# A helical minibinder against NADH-quinone oxidoreductase subunit C

A tryptophan stands out among the loops near the end of bacterial NADH-quinone oxidoreductase subunit C, the target here. The same stretch carries other aromatic and aliphatic side chains, mixed with basic ones. A 74-residue minibinder is varied against this protein, and each variant is compared with the current lead, the best design up to that point. All structures and outcomes come from prediction, not measurement, and real binding may differ.

Target sequence: MTIALSGRKIAGKLQEQFPGSIVQSDESSLLVKSEHLLAIATFLKTTPGFDFDYLTSVTAVDYRDYFELVYHLISIEHNHSLVLKVRCHDRENPTVPSVVGVWRGADFQEREIYDLMGIKFEGHPNLKRIVLWEGFQGHPLRKEYKGIYK

Starting binder: NKKREEIYNRAIEIKNKIQDGSPKEKEEGAQEAVEHLRKYDPKAAEELRKKVEAGDPGYLEFFHKAIFRVIKKQ

The two are predicted to dock like this:
Amino acid sequence: MTIALSGRKIAGKLQEQFPGSIVQSDESSLLVKSEHLLAIATFLKTTPGFDFDYLTSVTAVDYRDYFELVYHLISIEHNHSLVLKVRCHDRENPTVPSVVGVWRGADFQEREIYDLMGIKFEGHPNLKRIVLWEGFQGHPLRKEYKGIYK
Amino acid sequence: NKKREEIYNRAIEIKNKIQDGSPKEKEEGAQEAVEHLRKYDPKAAEELRKKVEAGDPGYLEFFHKAIFRVIKKQ
């Protein structure tokens, strides 16, 4: 059974390394500022004792006031996990840093989110639609999307 | 194309019910998502059912990805 690490305890360690980067934390998850995401992701992957080498999933949720991205991280070697979150408040041009340079497994998942939600991933090498068909208009998982025009 | 529209339109109806509905309607919408997917991909529908049961907040995204893969095959 994978041991879920406390977001609050991890936040304490990150606060020392990246002052001002933590938005909120609790026992189940850690919310960081999106401008610190890439640096934090790199730290979590490469720091001895953490070694989060596997991204099991990244998902996006539309909460109307913002989009929230949820990264499910695992250290295979240490058998522990962490839930890392960022928020994006710009609904017109939502953008967060790509983590594909940290976890190759993010590649297609970021493209899926881009396709369904319209969130752009800065630095992604090939950010194109992957789920929806050619010519599809809009991003159907956004709350304001009610149906295709036909 | 008419078949693709039917599959897609039903998926969007279900999404709107889940996103806009009461707690009861959200629960009903989740079951409708599983039933709709089961018509086309029973293995994916069973995985979706497990995600719904576990309270996985990513289940709606999973449902849409699975449905759009079905649509691409039509």

The starting binder, which the model cannot place reliably on the target, serves as the initial lead.

## Polar positions on the binder's first and fourth helices

Asp20Tyr, in the binder's first helix, is predicted to impair binding. It exchanges a small acid for a large aromatic ring, but neither form has a dependable placement, so contacts cannot explain the result. Asp20 stays.

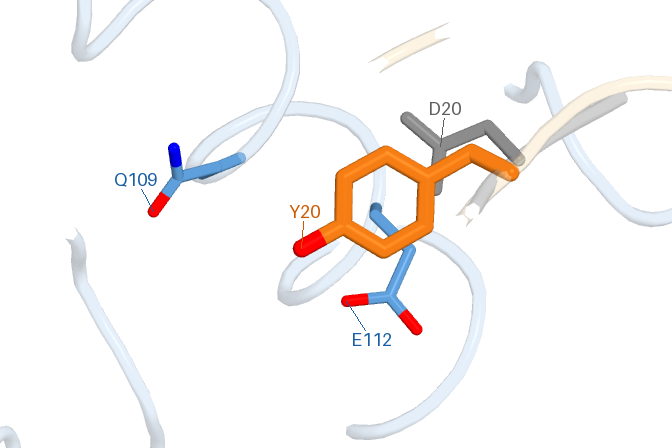
Asp20Tyr near target Gln109 and Glu112, with the old binder laid onto the new pose, the old side chain gray, the new one orange and target residues blue. These views use one predicted model apiece and draw its polar contacts as dashes; only those that persist from model to model count as bonds in the text.

Glu61Ser, in the fourth helix, leaves predicted affinity about where it was. Shortening the side chain and removing its charge does not settle the binder on the target, and the starting design remains the lead.

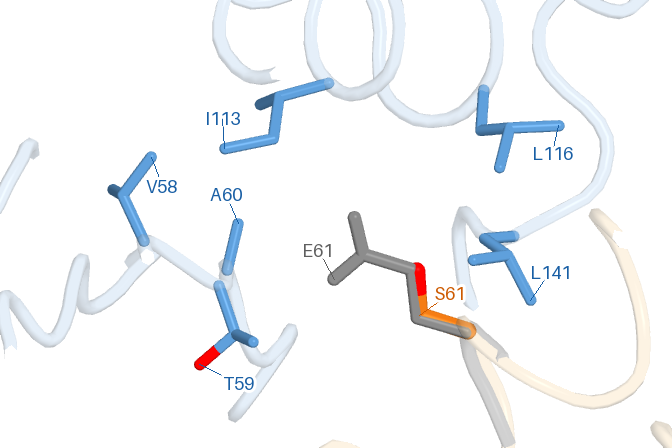
Glu61Ser with target Thr59, Ile113, Leu116 and Leu141.

## The aromatic loops and Leu141 of the target

Tyr8Phe and Leu60Phe, made together, are predicted to improve binding, and this variant becomes the lead. The binder now has a credible placement. Phe8, in the first helix, lies among target Trp133, Phe136, Pro140, Tyr145 and Ile148, a largely nonpolar group well suited to a plain aromatic ring. Phe60, in the fourth helix, makes no consistent contact. The geometry points toward position 8, but the paired change does not establish which substitution is responsible.

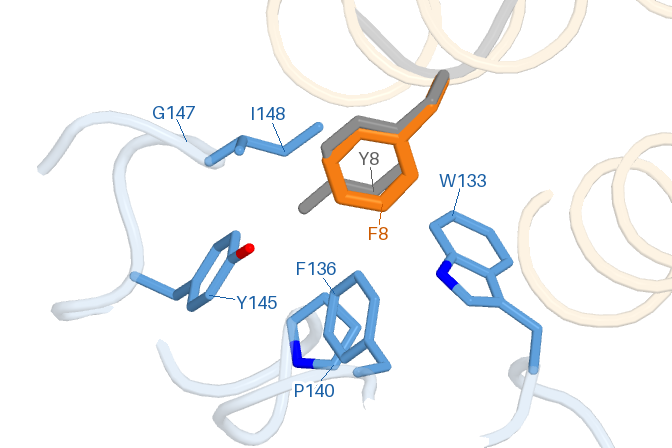
Tyr8Phe with target Trp133, Phe136, Pro140, Tyr145 and Ile148.

His64Ile, in the fourth helix, is predicted to be harmless but no help. Isoleucine rests against target Leu141 just as histidine does, while binder Phe8 loses touch with Ile148. A more hydrophobic side chain is evidently not sufficient here, and His64 is retained.

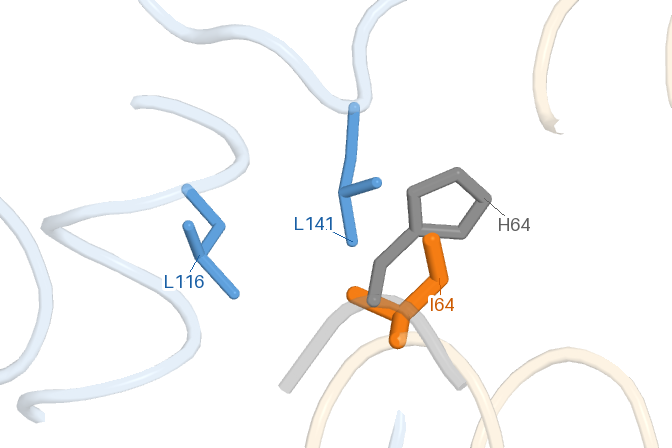
His64Ile with target Leu116 and Leu141.

With Glu5Lys, predicted affinity rises, and the lysine is carried forward. The glutamate, near the start of the first helix, has no lasting partner, whereas lysine lies along target Tyr149 and Lys150. Binder Phe8 and Asn9 also engage Tyr149, the latter through a backbone hydrogen bond, and Phe60 reaches Leu141. In exchange, binder Arg4 leaves Trp133 and Phe8 leaves Pro140. No salt bridge appears, so the benefit may come from lysine's long hydrocarbon stem and a better seating of the target's tail.

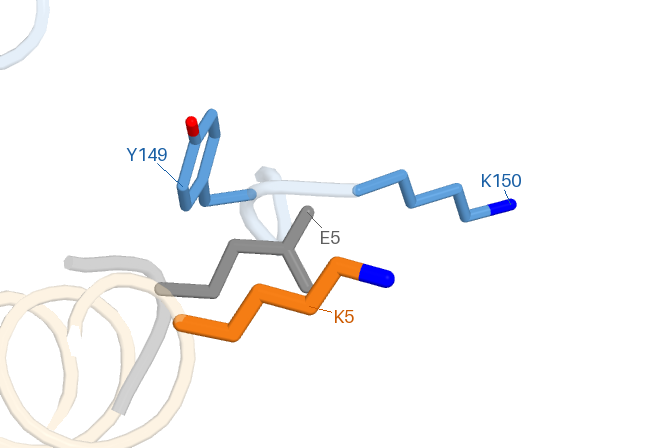
Glu5Lys with target Tyr149 and Lys150.

Phe8Tyr is predicted to destabilize the complex. The ring keeps target Trp133, Phe136 and Tyr149 as neighbors and picks up Pro140, but both it and binder Ile12 lose Tyr145. In this lead, the added hydroxyl may disturb the fit around that tyrosine. Phe8 is kept.

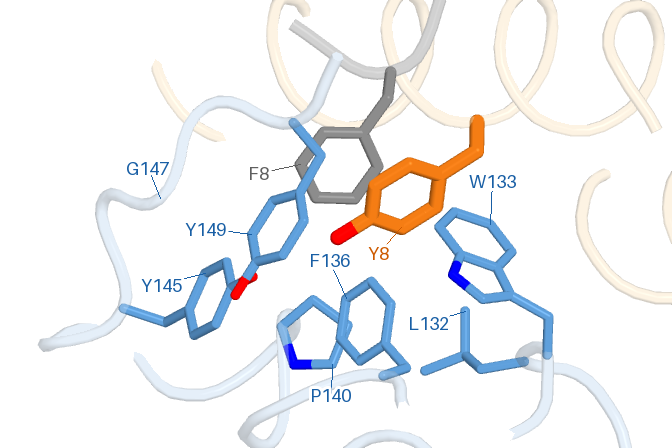
Phe8Tyr with target Trp133, Phe136, Pro140, Tyr145 and Tyr149.

## The target helix around Glu112

Combining Ile12Asn with Lys65Arg gives what is expected to be a much weaker binder. In the current lead, Ile12 of the first helix leans on target Tyr145, and Lys65 of the fourth forms a salt bridge with Glu112. The variant can no longer be placed reliably. Asparagine puts a polar amide at a nonpolar contact, while arginine preserves the charge but changes its shape and reach. Either could be at fault, and neither is adopted.

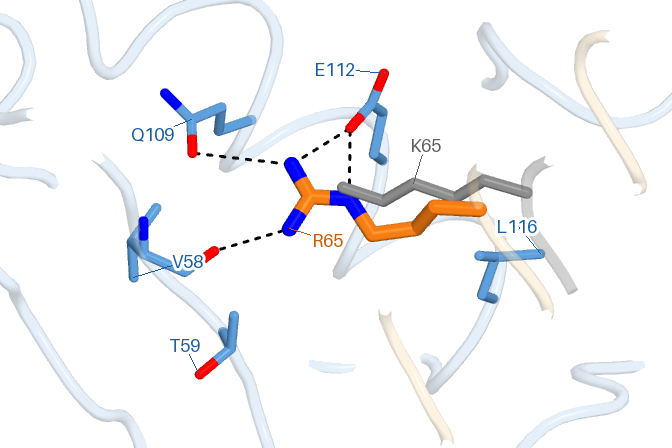
Lys65Arg with target Gln109, Glu112 and Leu116.

Glu61Met is predicted to stabilize the complex and joins the lead. Where glutamate touches target Thr59, methionine reaches Ile113 and Met117. Its flexible, uncharged chain probably suits this hydrophobic surface better than a carboxylate, which is costly to strip of water. Serine brought no gain here, suggesting that nonpolar reach matters as well as loss of charge, although that comparison involved a binder with no settled placement.

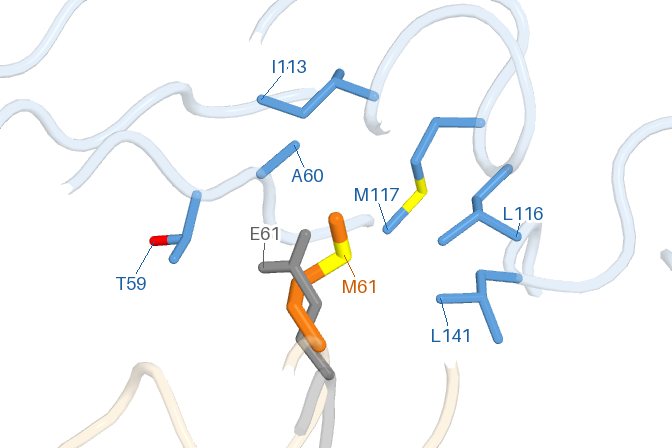
Glu61Met with target Thr59, Ile113, Leu116 and Met117.

## Around target Pro140 and Tyr145

Phe8Tyr, now made alongside Met61, leaves predicted binding essentially unchanged. Tyrosine keeps target Phe136, gives up Trp133 and forms a hydrogen bond with Tyr145. Binder Ile12 again loses Tyr145, and Lys72 loses its hydrogen bond to the Ile130 backbone. The new polar contact may offset these losses, which would make the cost of the hydroxyl depend on its surroundings. Phe8 remains in the lead.

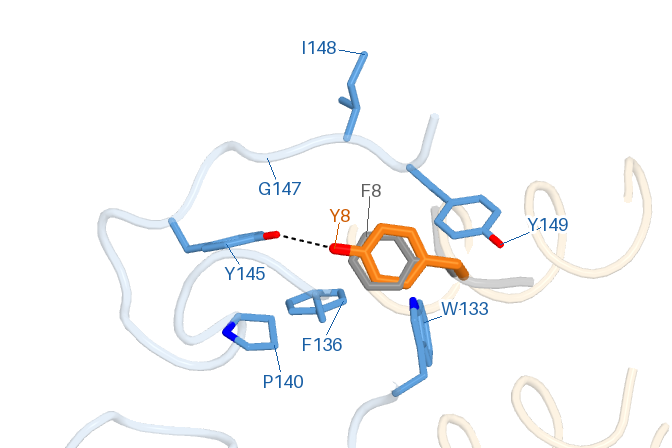
Phe8Tyr with target Trp133, Phe136 and Tyr145.

Predicted affinity falls with Phe68Val, in the fourth helix. Phenylalanine spans target Leu116, Val131, Leu132 and Pro140. Valine retains Val131 and Leu132 and meets Trp133, but no longer reaches Leu116 or Pro140. Contacts also rearrange along the first helix, and binder Lys72 again parts from the Ile130 backbone. A large side chain seems necessary to bridge the target's helix and loop, so Phe68 stays.

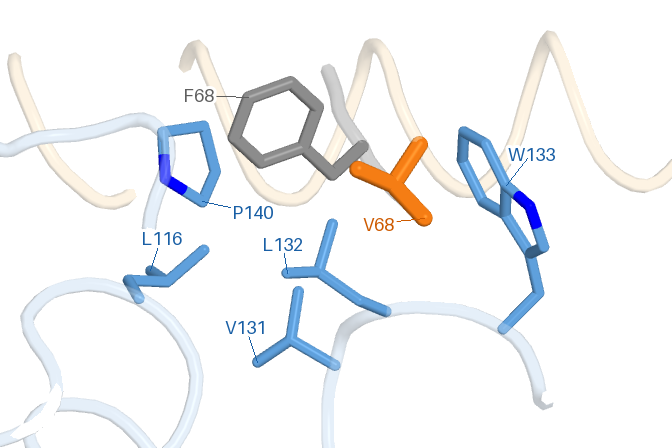
Phe68Val with target Leu116, Val131, Leu132, Trp133 and Pro140.

His64Leu is predicted to be helpful and is taken into the lead. Leucine keeps the contact with target Leu141 and adds Pro140. In the first helix, Arg4 gains Tyr149, Phe8 gains Ile148, and Lys15 trades Leu141 for Tyr145. Isoleucine, of the same size, reached only Leu141 in an earlier lead. Shape is a plausible explanation: leucine branches farther from the backbone and is also more comfortable in a helix.

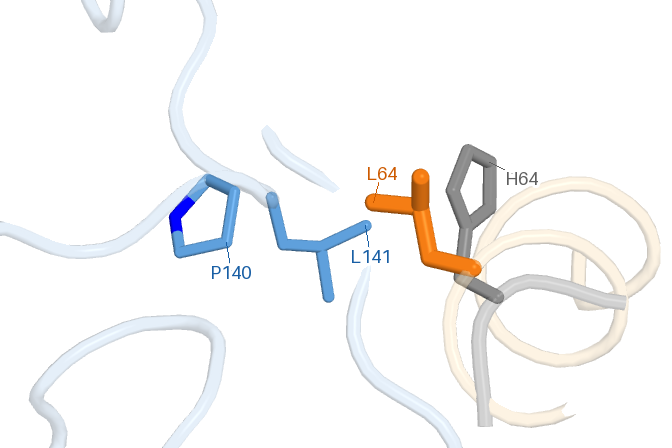
His64Leu with target Pro140 and Leu141.

Ile12Leu is predicted to be harmful, and the lead keeps isoleucine. Both side chains touch target Tyr145, and leucine additionally meets Gly147. The contacts offer no clear reason for the loss, and show that an extra neighbor need not mean a better fit.

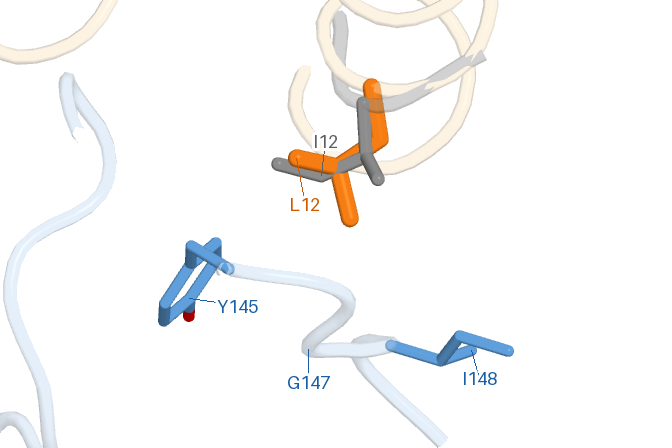
Ile12Leu with target Tyr145, Gly147 and Ile148.

## Target Leu141 and the backbone beside it

Lys15Tyr together with Met61Val is predicted to impair binding severely. In the current lead, Lys15 of the first helix lies against target Pro140 and Tyr145 and donates hydrogen bonds to the backbone of Arg142, Lys143 and Tyr145, despite the nearby positive charge of Lys146. Met61 by now touches Thr59, Glu112, Ile113, Leu116 and Leu141. With both replaced, the model finds no trustworthy placement. Tyrosine lacks the ammonium group and valine lacks methionine's length, but this variant cannot apportion the damage. Both substitutions are dropped.

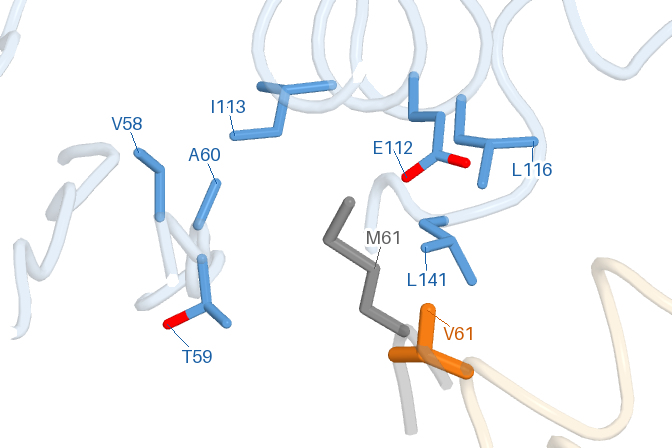
Met61Val with target Thr59, Glu112, Ile113, Leu116 and Leu141.

Phe60Leu, which restores the starting residue, is predicted to improve binding and gives a new lead. Either side chain contacts target Leu141. Meanwhile, binder Lys15 gains a hydrogen bond to the Pro140 backbone and gives up its nonpolar contact with Tyr145. The smaller residue may let this loop settle differently, though the local contacts do not show why. The result also supports the inference that Phe8 drove the earlier gain from Tyr8Phe and Leu60Phe.

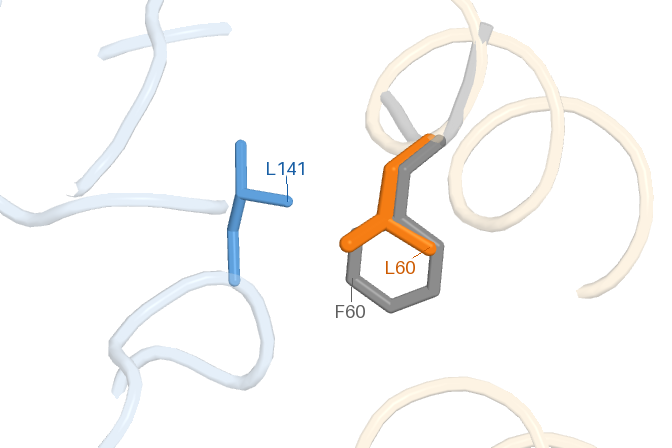
Phe60Leu with target Leu141.

Lys15Tyr on its own makes predicted affinity fall sharply, and is rejected. Lysine's hydrogen bonds to the backbone of target Pro140 and Arg142 give way to a ring resting on Leu141, and the binder shifts. Its Ile12 loses Tyr145, and Gln19 loses both Lys143 and a hydrogen bond to the Leu141 backbone. New contacts, including a salt bridge from binder Asp20 to Lys143, do not compensate. Lysine probably fixes the helix in position by offering its charged tip to the loop's carbonyl oxygens. Its loss could be enough to explain the result with Met61Val, leaving the effect of that valine unknown.

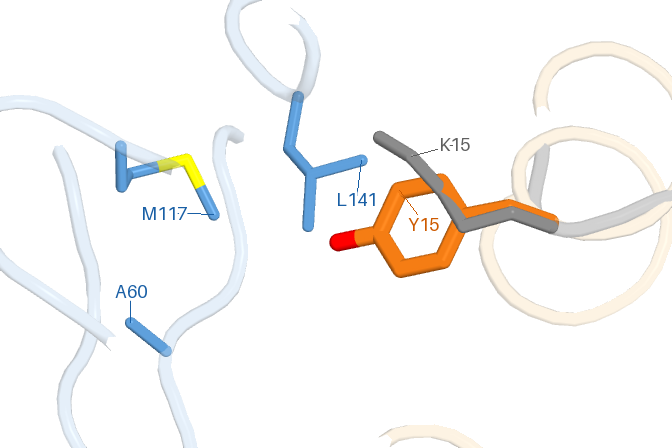
Lys15Tyr with target Ala60, Met117 and Leu141, the old binder laid onto the new pose.

Asn16Tyr, the next position along the first helix, is predicted to be neutral. Asparagine only grazes target Lys143 and Tyr145, while tyrosine lies against Lys146. This position appears peripheral enough to accept a ring without profiting from it, and the lead is unchanged.

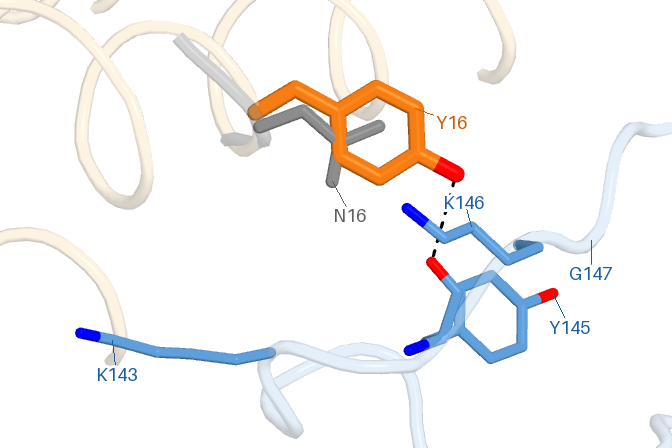
Asn16Tyr with target Lys143, Tyr145 and Lys146.

Leu60Val is expected to be neither a stronger nor a weaker binder. Valine maintains the contact with target Leu141, and binder Pro57 picks up target Val61. A modest aliphatic side chain seems sufficient at position 60, and leucine is retained.

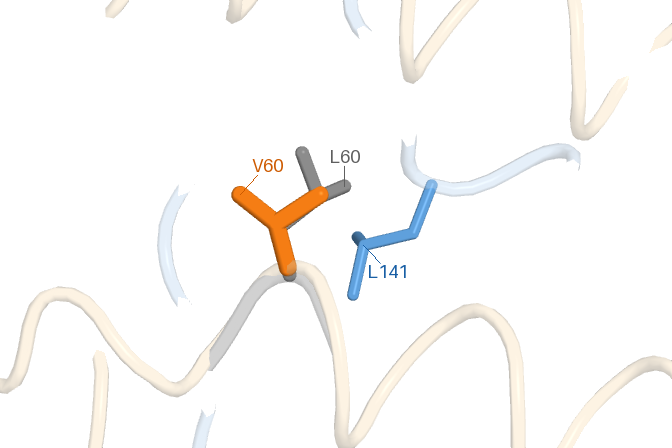
Leu60Val with target Leu141.

## The assembled interface

The best design overall is the lead produced by Phe60Leu. It differs from the start by Glu5Lys, Tyr8Phe, Glu61Met and His64Leu, has a confidently modelled interface, and is expected to be a far stronger binder.

Final binder: NKKRKEIFNRAIEIKNKIQDGSPKEKEEGAQEAVEHLRKYDPKAAEELRKKVEAGDPGYLMFFLKAIFRVIKKQ

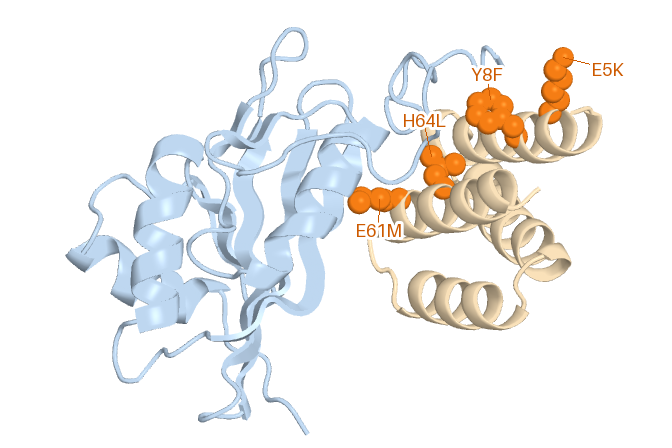
The final complex, with the target pale blue, the binder pale orange and side chains that differ from the start as orange spheres.

The predictions favor a nonpolar core with polar anchors around it. On the binder's first helix, they favor phenylalanine at position 8 among target Trp133, Phe136 and Tyr145, isoleucine at 12 against Tyr145, and lysine at 5 beside Tyr149. Lys15, hydrogen-bonded to the target's loop backbone, appears especially important.

On the fourth helix, they favor a long, flexible hydrophobic residue at 61 against target Ile113 and Leu116, leucine at 64 over Pro140 and Leu141, and a large ring at 68 spanning helix and loop. Leucine or valine suffices at 60. In the final model, binder Lys65 and Arg69 pair with target Glu112, Asp20 pairs with Arg64, and Gln19 and Lys72 hydrogen-bond to the target's backbone, though their individual contributions are not established.

The predictions argue most strongly against tyrosine at binder position 15 and against combining Ile12Asn with Lys65Arg. They also disfavor glutamate at 5 or 61, leucine at 12, phenylalanine at 60 and valine at 68, while tyrosine at 8 is at best neutral. Hydrophobicity is predicted to pay where the side chain's length and shape match the surface and the backbone hydrogen bonds are preserved.